The target is a putative Fis-like DNA-binding protein from Gammaproteobacteria, possibly a single domain of it. Its site is a largely helical surface, bordered by an extended stretch near the N-terminus, and the binder is an 80-residue minibinder. All structures are modelled, and every gain, loss or tie described here is a computed estimate rather than a measurement.

Target sequence: MSIHNPDPPVDLLPATPLRDHVYETLRIYFHNLGGQAPSNLYDLVQREVEPPLLEIVMQFTRGNQTKAAAILGLNRGTLRKKLRQYGLS

Starting binder sequence: SAEDERLRREFNRAMKRFYREAEKSRTADEVIRAYDRFHRRFRRIVDRAPPAVKDELEIKKLAAALLRRLLVKMYEARNA

A model of the two together, with the target as the first chain:
């Protein structure tokens, strides 16, 4: 006797959340690193993620750095420095 | 919608393929080529996607871009 195995619902192949993709990225990175010492990993991750975050918040505030800093939870000087760092100012 | 979920599944398959290729990579050029193949698939997906799905996938694609950056830097340092 066999039990009918229904096709899995679409959400058993769900949209993988961003954090799972980031975890998998880092798992593969460390797997391929093979004992080589990583360096500046935090900075490398930041440089990939921060530019799109800053861009969309600046667009939302129509360039208002004071409002953007408040939304981001950063002081305005910090925001200005990051914008210059990424060439977004 | 069912169309939106098909696009998300297609994106997830493209991501998994890139992850497999990147995990097996031995050189920066292999990672760059794998990412270029992924990115072409990614563009075809988002060109068919409504804005909300496109925005979601653009954010998730950053994980693949990060892996490419990390592995390329790693291979270049290894061969320096």
């Amino acid at each position: 006797m066999s039990i009918h195995n229904p096709d899995p619902p679409v959400d058993l192949l769900p949209a993988t959340p961003l954090r799972d993709h980031v975890y998998e990225t880092l798992r593969i990175y460390f797997h391929n690193l093979g004992g080589q010492a990583p360096s500046n990993l935090y900075d490398l991750v930041q440089r990939e993620v921060e530019p799109p975050l800053l861009e969309i918040v600046m667009q939302f505030t129509r360039g208002n750095q004071t409002k953007a800093a408040a939304i981001l939870g950063l002081n305005r000087g910090t925001l200005r420095k990051k914008l210059r760092q990424y060439g977004l100012s | 919608s069912a169309e939106d979920e098909r696009l998300r599944r297609e994106f997830n398959r493209a991501m998994k393929r890139f992850y497999r290729e990147a995990e097996k990579s031995r050189t920066a050029d292999e990672v760059i080529r794998a990412y270029d193949r992924f990115h072409r698939r990614f563009r075809r997906i988002v060109d068919r996607a409504p804005p909300a799905v496109k925005d979601e996938l653009e954010i998730k694609k950053l994980a693949a871009a990060l892996l490419r950056r990390l592995l390329v830097k790693m291979y270049e340092a290894r061969n320096a």

At the outset, binder helix 3 lays Leu66, Leu67, Leu70 and Leu71 across a surface that includes target Thr25, Tyr29, Leu44 and Val45. Helix 1 runs from the target's Pro14 loop to its Asn32. Each round mutates the parent, the best design so far, and is compared with it.

Round 1 tests E5M, which comes out level with the parent in the prediction. Binder Glu5, on helix 1, has no lasting contact with the target, and methionine only grazes target Leu13. So marginal a touch probably buries too little surface to matter, and the mutation is dropped.

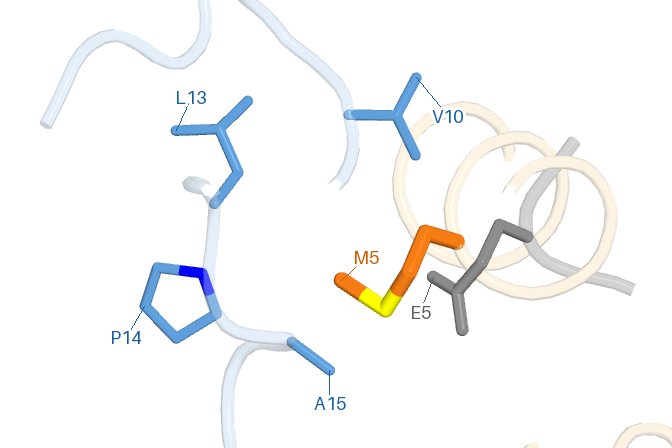
E5M near target Leu13, Pro14 and Ala15, with the old side chain in gray, the new one in orange and target residues in blue. The close-ups each come from a single predicted structure, whose polar contacts are dashed; the text counts only contacts that most of the models share.

In round 2, N12E+L62I comes out ahead in the prediction and becomes the parent. On helix 1, Asn12 hydrogen-bonds to the backbone of target Pro14, whereas the longer glutamate bonds to target Thr16, including its backbone, and to His21. On helix 3, Ile62 keeps the leucine's contact with target Pro52 and adds Val49. Nearby, binder Tyr19 trades its hydrogen bond to target Thr25 for another to His21. Either the polar bonding or the wider nonpolar contact could explain the gain.

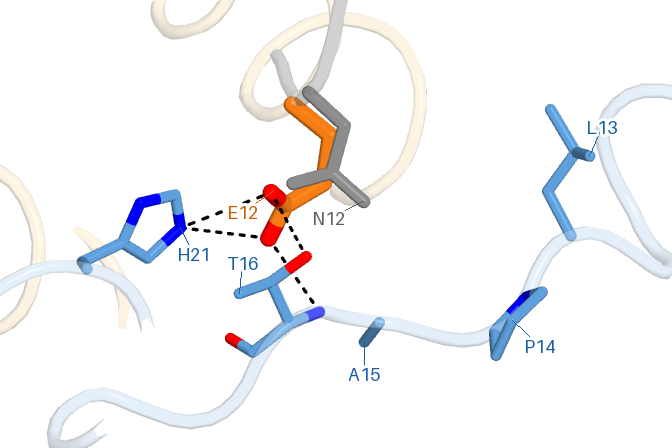
N12E beside target Pro14, Thr16 and His21.

Round 3 brings A65K+L66R+R78K, and the prediction puts it far behind, with no reliable placement on the target. In the parent, binder Ala65 touches target Glu48, Leu66 nestles among Thr25, Val45 and Glu48, and Arg78 hydrogen-bonds to Asn32 and Gln36. Positive charges might seem to suit Glu48, but arginine at 66 would push a charged group into a partly nonpolar seat. That is a plausible cause, though the three mutations cannot be separated.

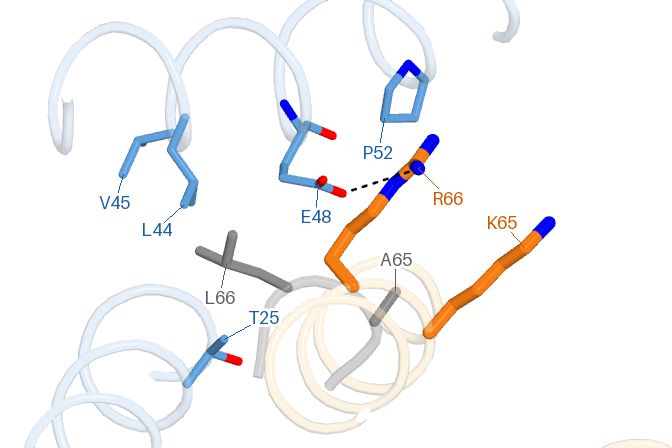
L66R and A65K facing target Thr25, Val45 and Glu48.

E12Q+L67I+L71M, in round 4, also falls far behind, and its bound arrangement is too uncertain to read. Each exchange looks mild, yet binder Leu67 fits against target Thr25, Ile28 and Tyr29, and Leu71 against Tyr29 and Asn32. Isoleucine branches closer to the backbone and methionine is longer and more flexible, so this central surface may demand a particular shape. The loss of charge at binder position 12 could also contribute.

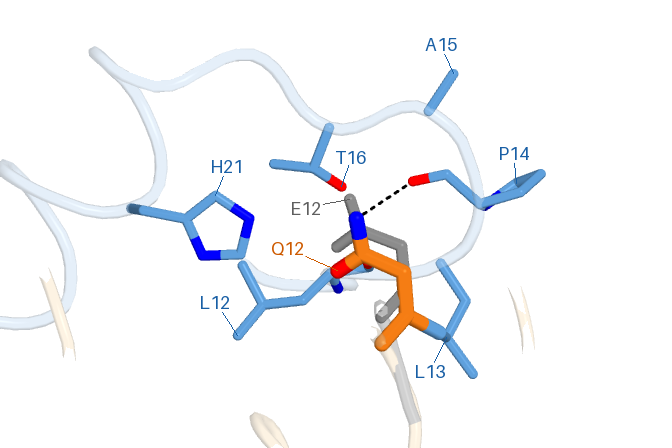
E12Q next to target Pro14, Thr16 and His21.

With I59L in round 5, the prediction is essentially unchanged. Binder Ile59, on helix 3, only brushes target Leu18 in the parent, while leucine rests against target Ile56. One modest hydrophobic contact seems about as useful as the other, and Ile59 stays.

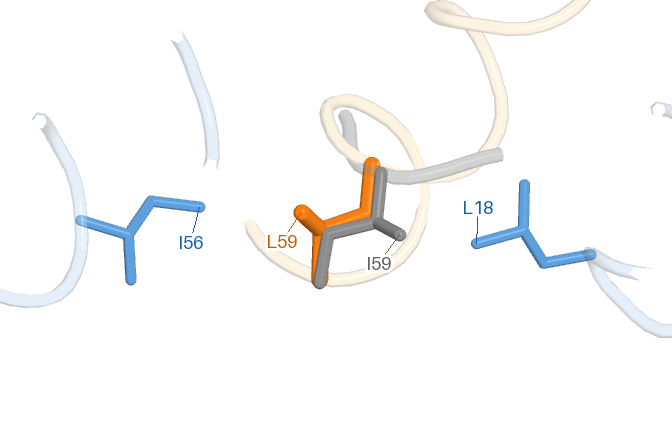
I59L with target Leu18 and Ile56.

Round 6 combines R13E+R26K+K60L and finishes even with the parent, which is retained. Binder positions 13, on helix 1, and 26, in a loop, make no sustained contact before or after. Lys60, on helix 3, hydrogen-bonds to the backbone of target Thr16 and lies along Pro17 and His21. Leucine gives these up and meets target Leu18, which may compensate.

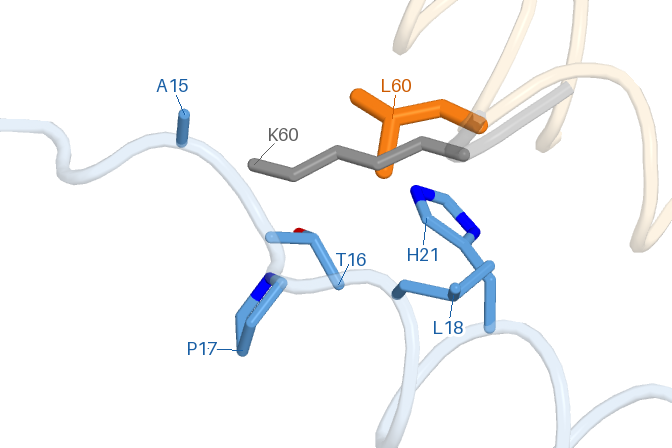
K60L among target Thr16, Pro17, Leu18 and His21.

R9V+R13H in round 7 likewise makes no appreciable difference and is set aside. Binder Arg9 bonds to the backbone of target Val10 and leans on Leu13 and Pro14, whereas valine does not engage the target, and neither residue at binder position 13 does. Contacts with this outlying N-terminal stretch appear to be worth little.

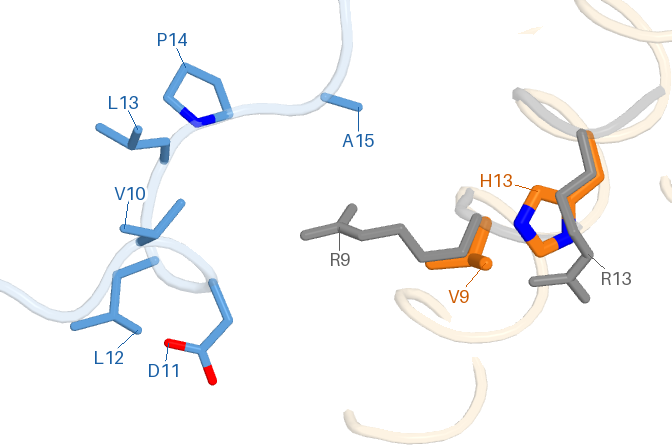
R9V and R13H opposite target Val10, Leu13 and Pro14.

Round 8 makes the single mutation R78I, which comes out behind in the prediction. Near the end of helix 3, binder Arg78 hydrogen-bonds to the backbone of target Asn32 and to Gln36. Isoleucine still touches Gln36 but has no side-chain donor, and the backbone bond from binder Met74 to Gln36 also disappears. This polar end of the site seems to reward the reach and hydrogen bonding of arginine.

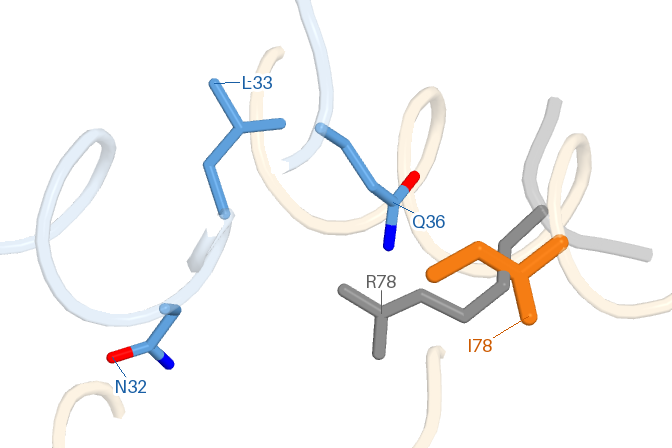
R78I beside target Asn32, Leu33 and Gln36.

In round 9, R13K+Y19R+L67H lands far behind, and no dependable complex emerges. Binder position 13 is off the interface in the parent, but Tyr19 bonds to target His21 and spreads its ring over Glu24 and Ile28, while Leu67 also covers Ile28, along with Thr25 and Tyr29. Making both residues more polar probably spoils the hydrophobic middle of the interface, although the share of each is unknown.

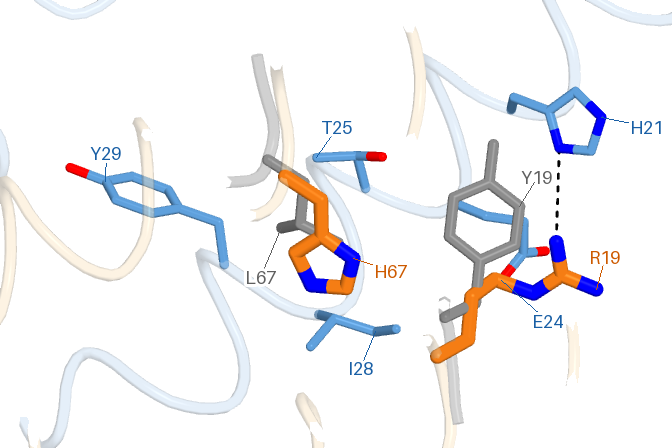
Y19R and L67H around target His21, Glu24, Thr25, Ile28 and Tyr29.

The prediction places E12L+R78Y, round 10, behind the parent. Leucine at binder position 12 abandons the bonds to target Thr16 and His21 and contacts target Leu12, Leu13 and Pro14 instead. Tyr78 keeps a hydrogen bond to target Gln36 but loses the one to the Asn32 backbone. The new contacts with the N-terminal stretch apparently do not repay the losses, which may lie at either position.

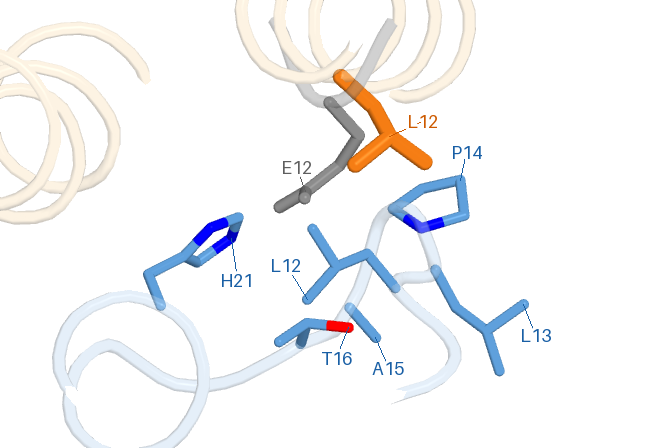
E12L with target Leu12, Leu13, Pro14, Thr16 and His21.

Round 11, E12N+M74L, also trails the parent. Back at binder position 12, asparagine only skims the target from Pro14 to Thr16 and at His21, without the glutamate's hydrogen bonds. On helix 3, Met74 touches target Asn32 and Leu33 and bonds through its backbone to Gln36, while leucine retains only the Leu33 contact. Both ends of the interface loosen, so neither mutation can be singled out.

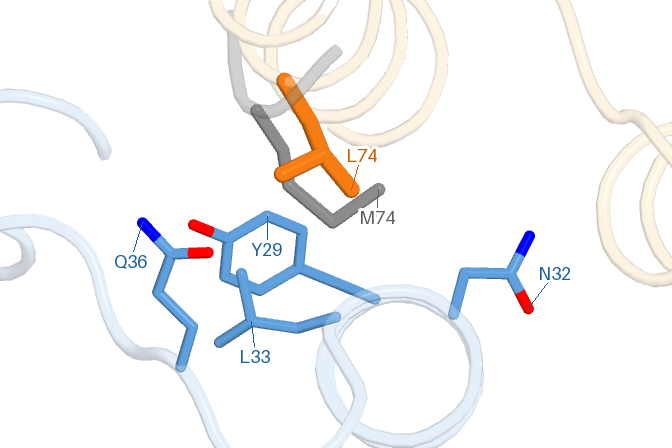
M74L near target Asn32, Leu33 and Gln36.

R9N+E23Y ties with the parent in round 12 and is not carried forward. Asn9 loses the arginine's contacts with the target's N-terminal stretch. Further along helix 1, Tyr23 gives up the glutamate's salt bridge to target Arg27 but hydrogen-bonds to His31, keeping the Ile28 contact and the backbone bond to Asn32. The salt bridge thus looks replaceable.

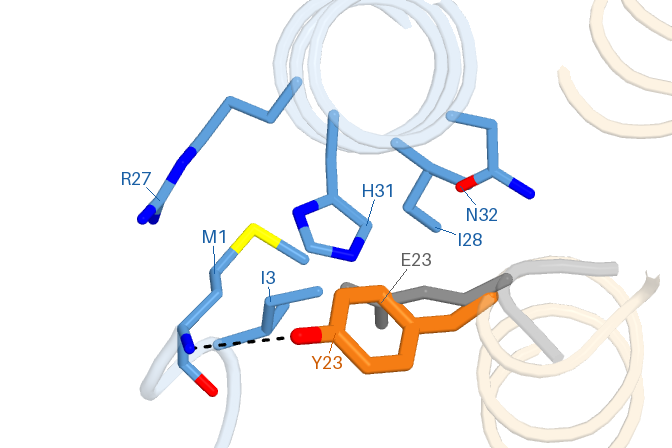
E23Y alongside target Arg27, Ile28, His31 and Asn32.

In round 13, A2R+S25E+R78K comes out behind. Binder position 2 stays clear of the target, and loop position 25 only grazes target Asn32 as either residue. Lys78 preserves the positive charge but merely rests against target Gln36, with both the Asn32 and Gln36 hydrogen bonds gone. This is the likeliest cause, and it suggests that arginine's guanidinium group offers more than charge.

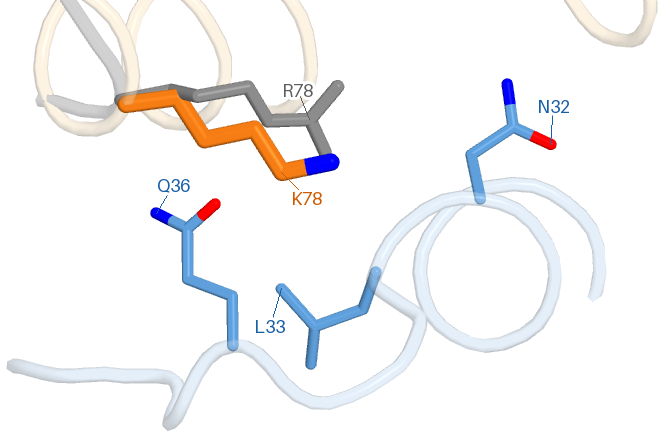
R78K facing target Asn32, Leu33 and Gln36.

K60A alone, in round 14, drops behind in the prediction. Alanine loses the lysine's bond to the backbone of target Thr16 and its contacts with Pro17 and His21, and it scarcely reaches Leu18. Since leucine was tolerated here in round 6, the inference is that binder position 60 needs enough bulk to fill the space, with the hydrogen bond optional.

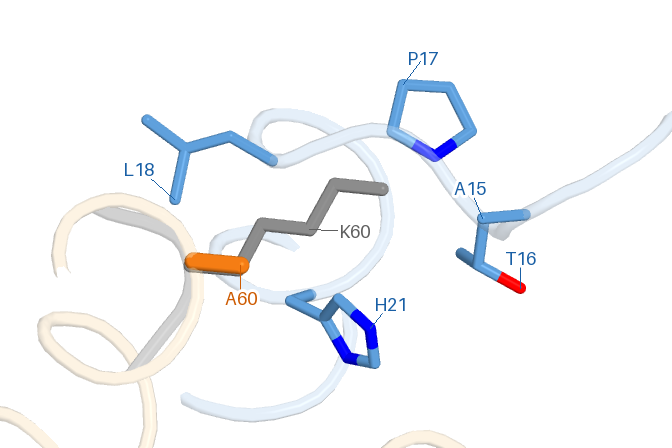
K60A near target Thr16, Pro17, Leu18 and His21.

Round 15 introduces D55F, which moves ahead in the prediction and becomes the parent. Binder Asp55, on helix 3, has no persistent target contact, but phenylalanine settles against target Ile56, Val57 and Phe60. Binder Glu58 and Ile62 now also meet Ile56, and Ile62 reaches Leu53, while some contacts with target Leu41, Leu44 and Glu48 are lost. The aromatic ring probably helps by covering a hydrophobic patch that a carboxylate suits poorly, thereby extending the interface.

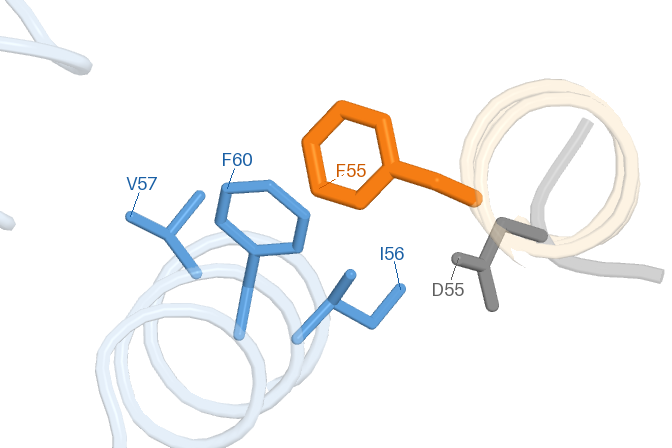
D55F against target Ile56, Val57 and Phe60.

Round 16 tests K60L by itself, and it comes out even with the new parent. Leucine again exchanges the Thr16 backbone bond and the His21 contact for a contact with target Leu18. This supports the idea that a sizeable side chain, polar or not, suffices, and Lys60 remains.

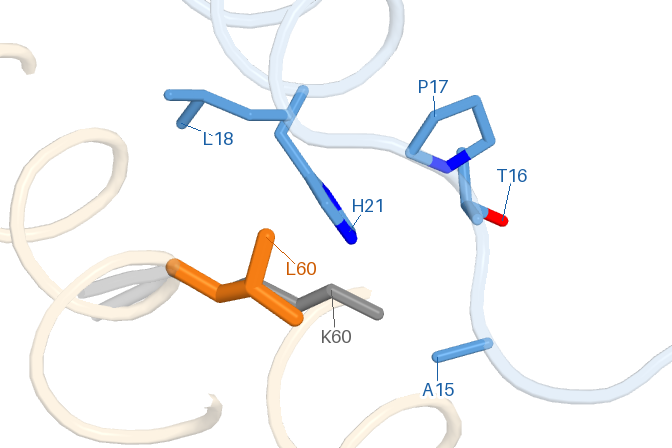
K60L beside target Thr16, Leu18 and His21.

In round 17, E12N+K16R+M74A comes out ahead in the prediction and is adopted. Binder Asn12 touches target Thr16 without the glutamate's hydrogen bonds, and Arg16 on helix 1 just brushes target Leu13, where lysine had no stable contact. Ala74 sheds the methionine's contacts with target Asn32 and Leu33, but its backbone bonds to Gln36, and binder Tyr19 regains its bond to Thr25. These contacts do not readily explain the gain. Because E12N also appears in the trailing variant of round 11, its value may depend on the accompanying changes.

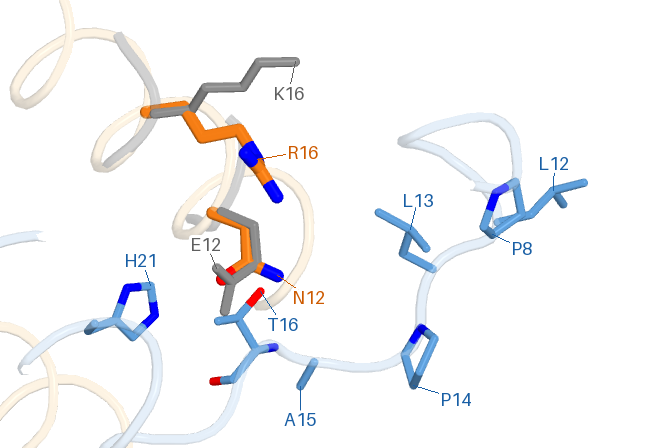
E12N and K16R near target Leu13, Thr16 and His21.

The round 17 design is the best overall and stands far ahead of the start in the prediction. It carries K16R+D55F+L62I+M74A, with position 12 returned to its original asparagine, and its complex is modelled with confidence.

Final binder sequence: SAEDERLRREFNRAMRRFYREAEKSRTADEVIRAYDRFHRRFRRIVDRAPPAVKFELEIKKIAAALLRRLLVKAYEARNA

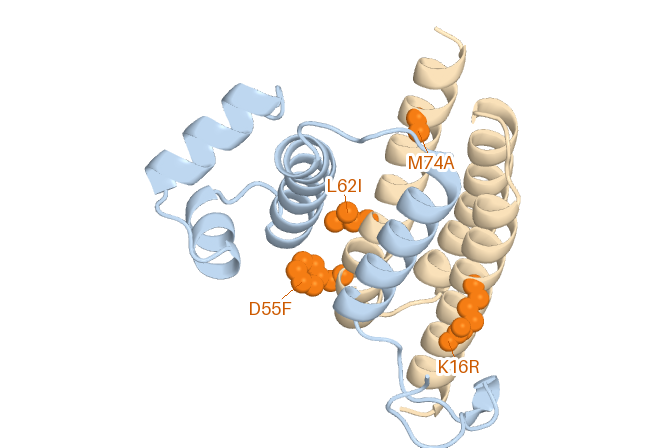
The final complex, with the target in pale blue, the binder in pale orange and side chains that differ from the start as orange spheres.

Against this target, the predictions favor a hydrophobic helical face with polar anchors at its edges. Binder Tyr19 and leucines 66, 67, 70 and 71 cover the central surface around target Thr25, Ile28, Tyr29, Leu44 and Val45. Every variant that alters this group falls far behind, though always with several mutations at once, so polar replacements and even changes of shape are best avoided there. An aromatic ring at binder position 55, covering target Ile56, Val57 and Phe60, gives the only gain traceable to a single mutation, and Ile62 continues that nonpolar contact toward target Val49 and Pro52.

At the edges, the predictions prefer arginine at binder position 78, hydrogen-bonding to the target backbone around Asn32, over isoleucine and probably over lysine or tyrosine. Position 60 needs a substantial side chain, such as lysine or leucine, rather than alanine. Position 74 can be small, and position 12 is polar in every design carried forward, with no consistent preference between glutamate and asparagine. Little is predicted to come from varying binder positions 5, 9 and 13, or from light touches on the target's N-terminal stretch.